Side-chain replacements in a minibinder designed against YrxA

The starting design was a 72-residue minibinder with three helices and a short tail, modelled against YrxA from Dellaglioa algida. Its first helix lay along the target's surface, the other helices added contacts, and its tail tucked into a largely hydrophobic pocket.

Target sequence: MNGKDRQESIKEQLYNNANAISANQFAQQFKVSRQTIVGDIALLRAQGEQILASFNGYTYDQAPNKIIKMIVCKHRVDRVQEELELLIRNGAEVQNVTINHEIYGELSGTLLIKTENDINEFMTKLNGHKGRLLSELTAGIHTHLIKVASEESFTKIQQELFDAGLGYQTD

Starting design: SRERFDRFRALFDEIVDHFGEDDDDPEFQAELRRMRRLLDDYEANIDDADDDDEDAFEAEFHRQLPDPFVIF

The two are predicted to dock like this:
């Protein structure tokens, strides 16, 4: 299989798959180096393909017109999975996480969590860090940028977060 | 600048204070030692550091923080 055919197959697999696929997974599938896959992704992105990279691999952004909203959450580590599942079942794509440290300032991480598999992979990595979250330094308070289909979906998400005791409210 | 560097040190010290006490985890302790070494090395040369040096340090500091997925 030549490089152009491989790149077309990568694009097709990312486009048709809701879950992220890692450079290592593609490397194994095509029997090439991880570096070759990284190069393939770079070429595809240069051609205008909407491929995003995050902690668990590559995804194709099929919904660039979704609305970007911000939510503020407060909870302990034992409710991370519950929060993420709430967001995903309401159709949200979780773009990032941000904390605002009193002295250091803003710390952000790219998530791109869209599916249950993305949640499972995130939880695996979190457990590998023994559940240590930097949001513990901000009393569990953190924010997400999320992509949602509509203002209506966003309002529902905010209500569900509030009802579950996961949303942060000021007085 | 020294003021900007002090913010990195303050964050690291808080990480150690908050998480370090639970710490029979040798892998985590190795992470903390790497970060402390990075901070100490930069501070030792801070008077000679220019803006590019500071930008490179900040990038490396962020890379050594817990993976973005654990900022949560």
């Amino acid at each position: 299989m030549n490089g152009k055919d491989r790149q077309e197959s990568i694009k097709e697999q990312l486009y048709n798959n809701a879950n992220a696929i890692s450079a290592n997974q593609f490397a194994q599938q095509f029997k090439v180096s991880r570096q070759t896959i990284v190069g393939d992704i770079a070429l595809l992105r240069a051609q205008g393909e909407q491929i995003l990279a995050s902690f668990n691999g590559y995804t194709y952004d099929q919904a660039p017109n979704k609305i970007i909203k911000m939510i503020v959450c407060k909870h302990r580590v034992d409710r991370v999975q519950e929060e993420l599942e709430l967001l995903i079942r309401n159709g949200a794509e979780v773009q990032n996480v941000t904390i605002n440290h009193e002295i250091y300032g803003e710390l952000s991480g790219t998530l791109l969590i869209k599916t249950e598999n993305d949640i499972n992979e995130f939880m695996t990595k979190l457990n590998g860090h023994k559940g240590r979250l930097l949001s513990e330094l901000t009393a569990g308070i953190h924010t997400h940028l999320i992509k949602v289909a509509s203002e209506e979906s966003f309002t529902k998400i905010q209500q569900e977060l509030f009802d579950a005791g996961l949303g942060y409210q000021t007085d | 600048s020294r003021e900007r560097f002090d913010r990195f040190r303050a964050l690291f010290d808080e990480i150690v204070d908050h998480f370090g006490e639970d710490d029979d985890d040798p892998e985590f302790q190795a992470e903390l030692r790497r970060m402390r070494r990075l901070l100490d090395d930069y501070e030792a040369n801070i008077d000679d550091a220019d803006d590019d040096d500071e930008d490179a340090f900040e990038a490396e500091f962020h890379r050594q923080l817990p993976d973005p997925f654990v900022i949560f």

Nothing was measured in a lab: every structure and every effect described here was a computed prediction.

The binder's first helix met a target loop carrying H101, I103 and Y104, and also reached target E136 and L137. Binder D25 and F28 held target R132. In the tail, V70 paired its backbone with target L134, while F72 sat among target V80, L84, L111, F122 and H144. Throughout, positions up to 72 belong to the binder and higher ones to the target. Each design was made from the best one so far, called the parent sequence.

F8A and P68A, applied to the starting design, yielded a binder predicted to be tighter. The small A8 still touched target Y104. P68 had made no lasting contact, whereas A68 formed a backbone hydrogen bond to target R132. Removing proline may have freed the backbone ahead of the tail, though neither replacement was tested alone. This design became the parent sequence.

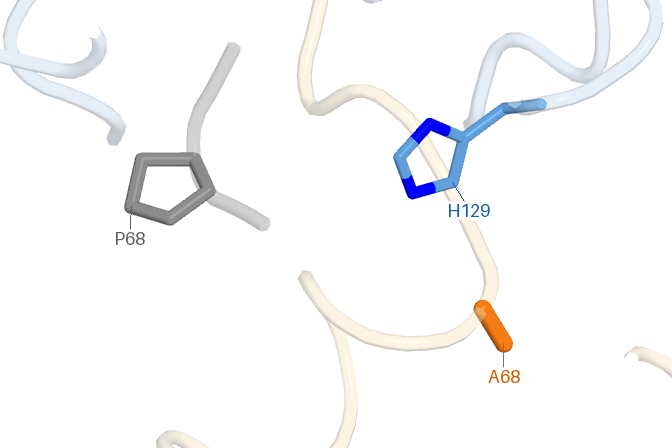
P68A near target H129, with the old binder laid onto the new pose, the old side chain in gray, the new one in orange and the target residue in blue. Throughout, dashed lines are the polar contacts of just the one model drawn; the text goes by what most predictions agree on, which may be fewer bonds.

With E14Y and F28L, predicted affinity fell sharply. Y14 rested against target H101 and I103 but lacked the glutamate's hydrogen bond to H101 and its contact with L137. L28 still touched R132. The lost hydrogen bond was a plausible cause, although a leucine also offers arginine no aromatic face.

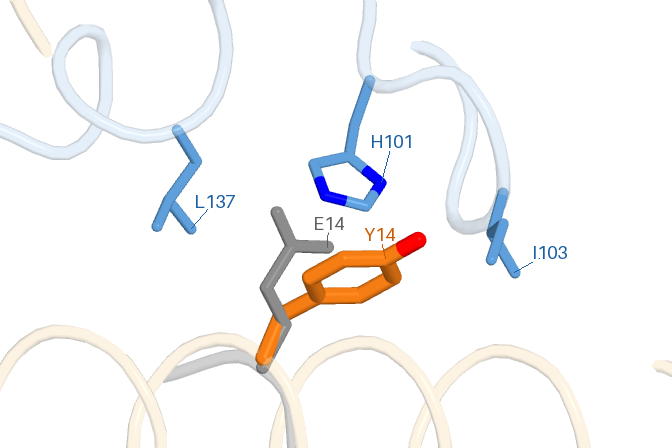
E14Y beside target H101, I103 and L137.

Relative to the parent sequence, L11Y and F69M kept predicted affinity about level. Y11 added target L107 and L137 to the leucine's contacts, and M69 lay against R132 and L134 as the phenylalanine had. Losses elsewhere, including the hydrogen bond from A68 to R132, may have offset the gains. Neither replacement was kept.

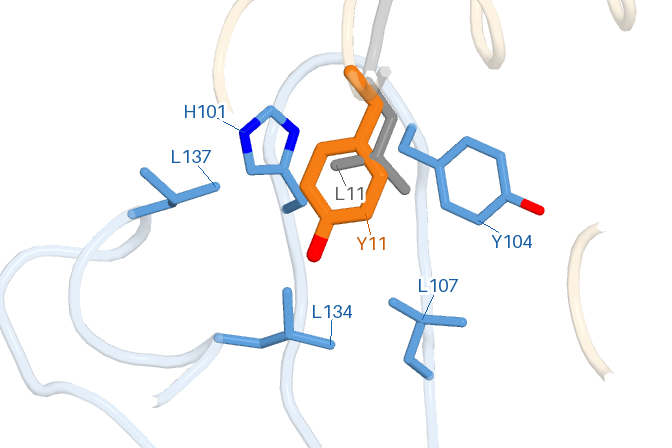
L11Y among target H101, Y104, L107, L134 and L137.

The pairing of E58I and H62T impaired modelled binding. H62 had lain against target Y104 and hydrogen-bonded to it, but the shorter threonine only grazed it. Position 58, already marginal, had no consistent contact as isoleucine. A weaker hold on Y104 seemed the likeliest explanation.

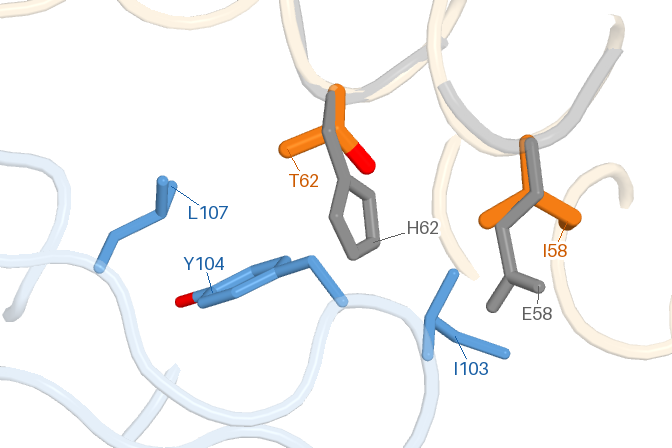
H62T and E58I near target I103, Y104 and L107, with the old binder laid onto the new pose.

The design with H18R and F69Y was predicted to bind less strongly. R18 bonded to the backbone of target E136 but no longer nestled against that residue, and Y69 left R132 and L134 for H129. Binder P66 and A68 lost their backbone hydrogen bonds to the target, suggesting that the approach to the tail had shifted.

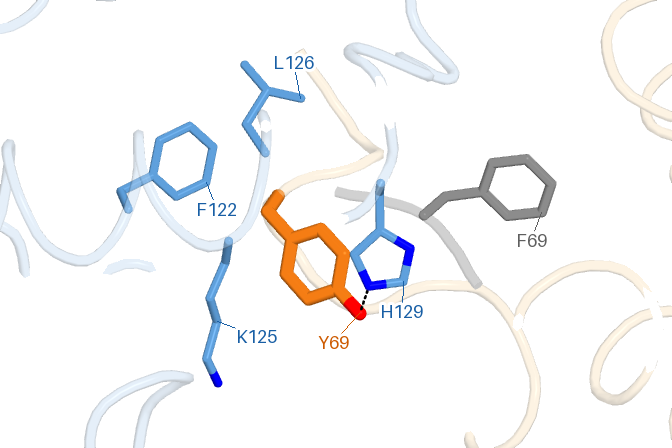
F69Y with target F122, K125, L126 and H129, the old binder laid onto the new pose.

A8E and L11M yielded a binder expected to be far looser. In the parent sequence, both positions touched target Y104, and L11 also met H101. The new design could not be placed reliably, so its contacts were unknown. A charge and a more flexible side chain may have suited this aromatic patch poorly.

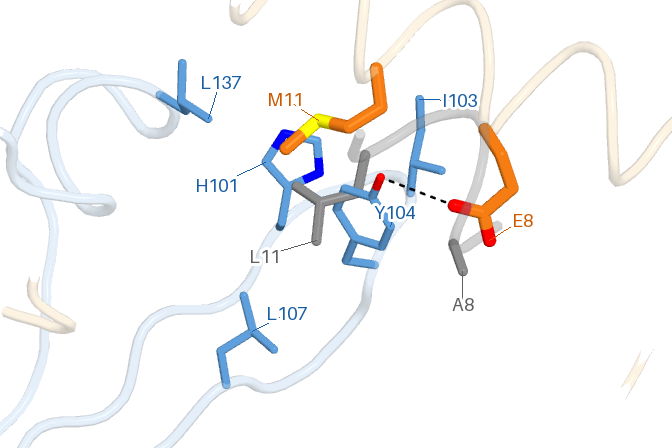
L11M and A8E with target H101, I103, Y104, L107 and L137.

With E14T and F61D, computed affinity dropped steeply, and no dependable binding arrangement emerged. Threonine was probably too short to reproduce the hydrogen bond from E14 to target H101, while aspartate put a charge where F61 had offered Y104 a nonpolar ring. Either could have done the damage.

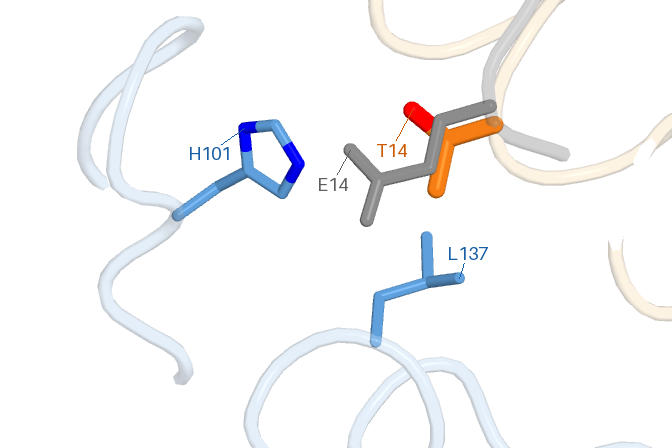
E14T beside target H101 and L137, with the variant laid onto the earlier design's pose.

Against the parent sequence, H62E and F69M raised predicted affinity. E62 kept the hydrogen bond to target Y104 and also reached L107, as binder L65 now did. M69 preserved the contacts with R132 and L134. Glutamate, longer than the threonine tried earlier, seemed well suited to reaching the tyrosine, though its share of the gain was not isolated. Both replacements were carried forward.

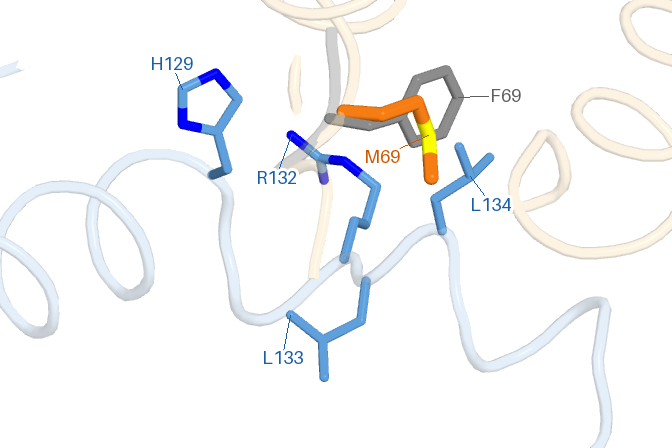
F69M beside target H129, R132, L133 and L134.

Combining F28E with V70Q greatly impaired predicted binding. E28 formed salt bridges with target K130 and R132, but binder D25 lost its own bridge to R132. Q70 retained the backbone pairing while giving up the valine's contacts with F122 and L133. New charge pairs, often worth little on a water-exposed surface, apparently could not make up for these losses.

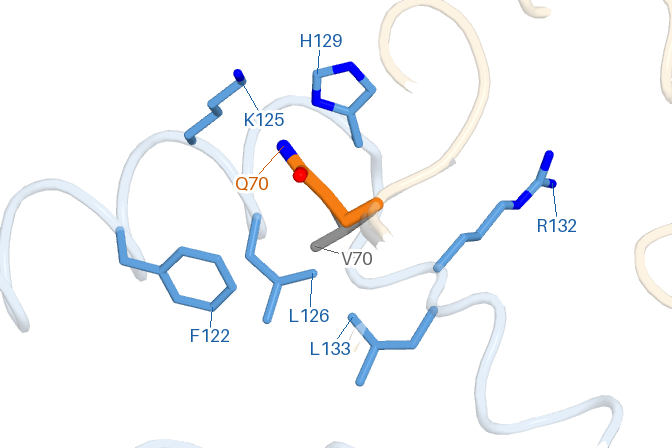
V70Q among target F122, K125, L126, H129, R132 and L133.

The design carrying I15K and D25E was expected to bind far less strongly. I15 had only brushed target L134 and L137, while D25 had formed the salt bridge to R132. With no trustworthy placement for this design, contacts could not explain the result, although lysine may have been unwelcome beside those leucines.

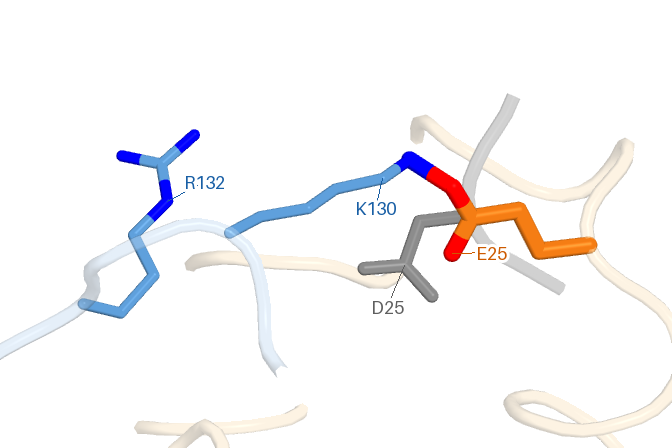
D25E near target K130 and R132.

Applied to the parent sequence, I15Y and A68L gave a looser binder in the prediction. Y15 made firmer contact with target L137, and L68, like the alanine, only skimmed H129 and R132. Binder M69 lost its contact with R132, but otherwise the interface offered little explanation.

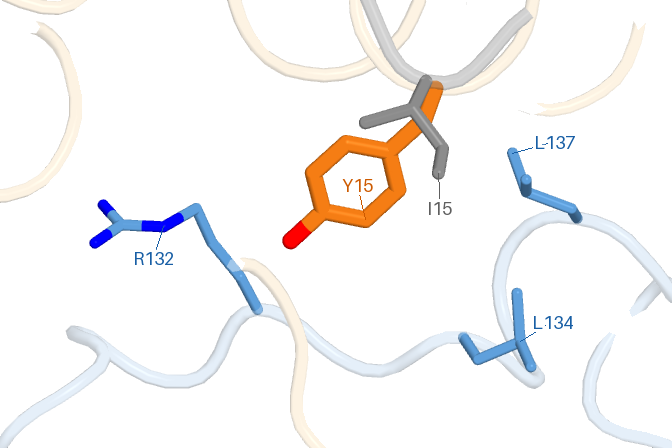
I15Y beside target R132, L134 and L137.

With M69V and F72Y, predicted affinity rose. Y72 kept its ring among target V80, L84, L111 and F122 and added hydrogen bonds to E83 and H144. V69 still touched L134 but let go of R132. Tyrosine seemed a natural match for a greasy pocket with polar partners for its hydroxyl, though the valine, which favors an extended backbone, may also have helped. This design became the parent sequence.

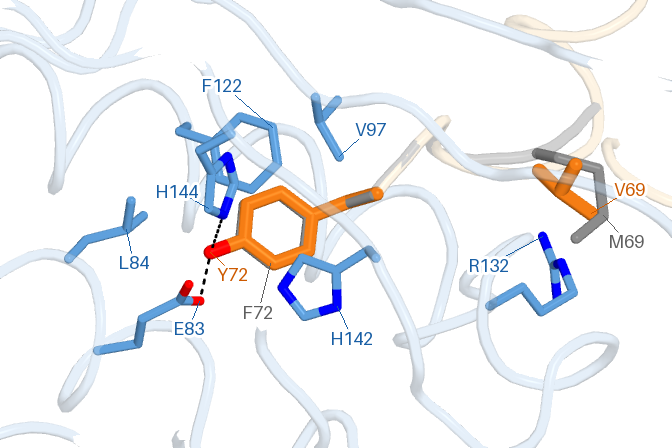
F72Y and M69V with target E83, L84, V97, F122, R132, H142 and H144.

From that baseline, D25E and F28Q lowered computed affinity. E25 kept the salt bridge to target R132 and Q28 still touched the arginine, but the backbone hydrogen bond from A68 disappeared. Like the earlier leucine and glutamate at position 28, glutamine removed a flat ring that R132 may have preferred.

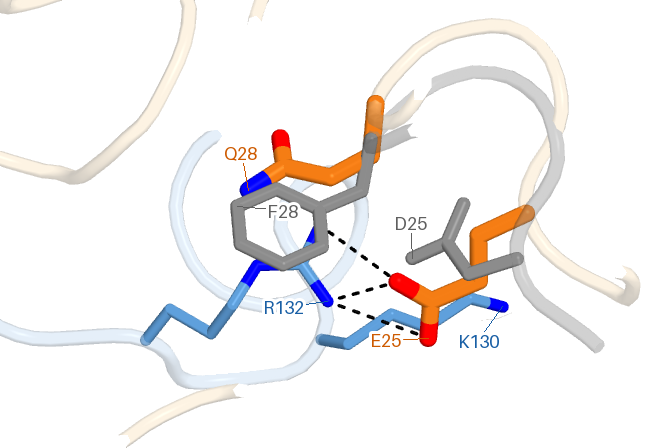
D25E and F28Q beside target K130 and R132.

Together, E14F and F28E severely weakened modelled binding. F14 touched target H101 and I103 without a hydrogen bond, much as tyrosine had, and binder H18 lost its hold on E136. E28 again formed a salt bridge to R132 while D25 lost its own, suggesting that the acids competed for one partner.

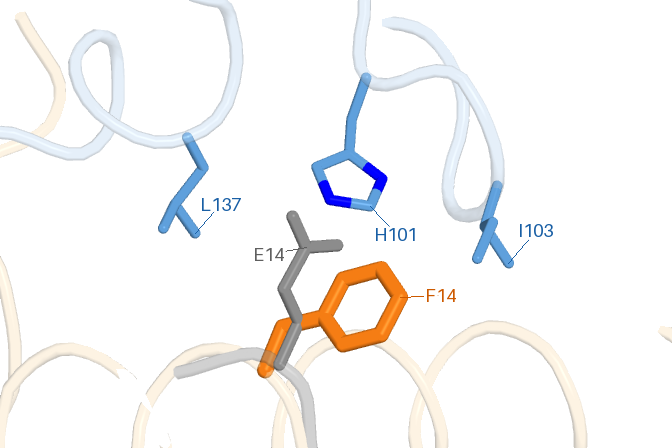
E14F beside target H101, I103 and L137.

The design with E58A and L65H was predicted to bind much less strongly, and its position on the target was uncertain. E58 had scarcely reached target Y104, whereas L65 had rested on L107. A more polar histidine may have spoiled that leucine pairing, but both designs that replaced E58 fared worse, so a role for the glutamate remained possible.

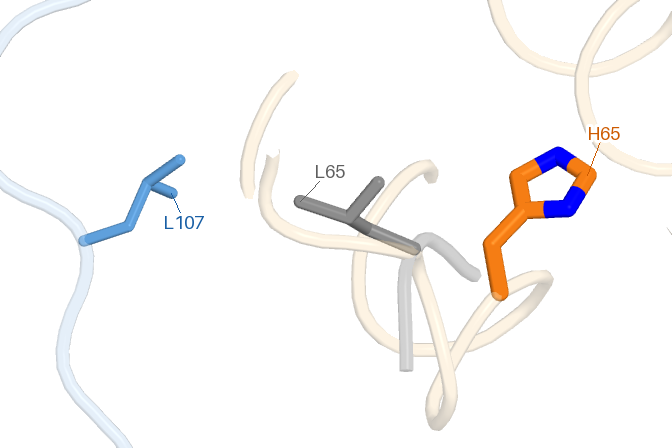
L65H near target L107, with the variant laid onto the earlier design's pose.

F61L and I71Y yielded a binder computed to be looser. L61 still touched target Y104, and Y71 added G109 to the isoleucine's contacts with S108 and L134. Next door, binder Y72 gained contact with H75 and E83 and lost L133. These changes did not clearly account for the decline.

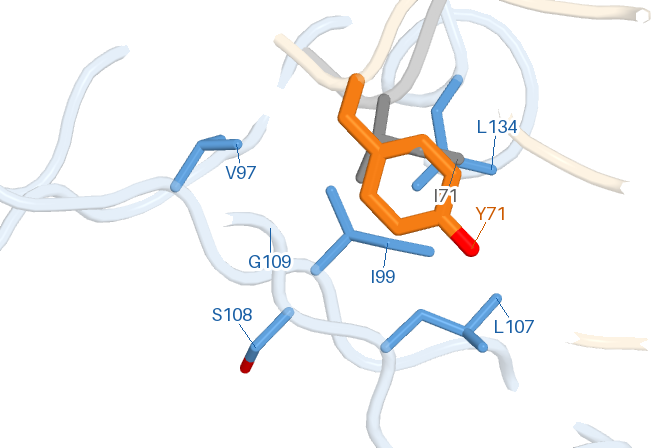
I71Y among target V97, I99, L107, S108, G109 and L134.

The best design overall carried F8A, H62E, P68A, F69V (by way of methionine) and F72Y. It was predicted to bind far better than the starting design, with a confidently modelled interface.

Final design: SRERFDRARALFDEIVDHFGEDDDDPEFQAELRRMRRLLDDYEANIDDADDDDEDAFEAEFERQLPDAVVIY

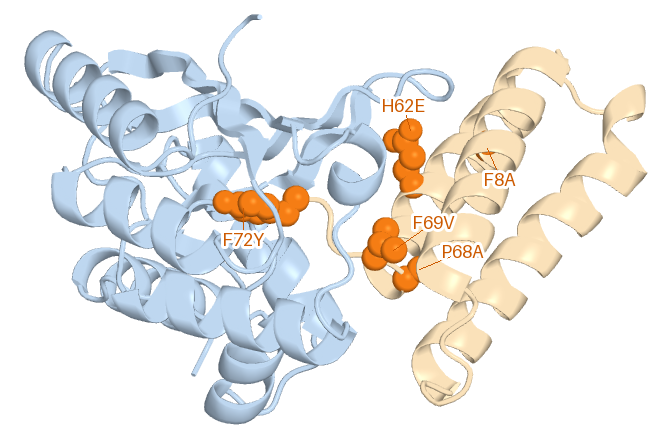
The whole final complex, with the target in pale blue, the binder in pale orange and the side chains that differ from the start as orange spheres.

Because replacements came in pairs, the preferences of single positions remained inferences. In the binder's tail, the predictions favored a tyrosine at 72 to fill the pocket and bond with target E83 and H144, a nonpolar valine at 70 with its backbone paired to target R132 and L134, and compact residues at 68 and 69. Around target Y104 and L107, they favored nonpolar side chains at 8, 11, 61 and 65, with a glutamate at 62 long enough to hydrogen-bond. They also favored keeping E14 for target H101, H18 for target E136, and the acid D25 with the aromatic F28 for target R132.

The predictions went against designs with a ring or a short side chain at 14, a second acid competing for R132, or polar and charged residues at the nonpolar contact positions. Added bulk brought new contacts in several designs without improving predicted binding, while the favored designs kept the existing anchors and added hydrogen bonds or nonpolar contacts beside them.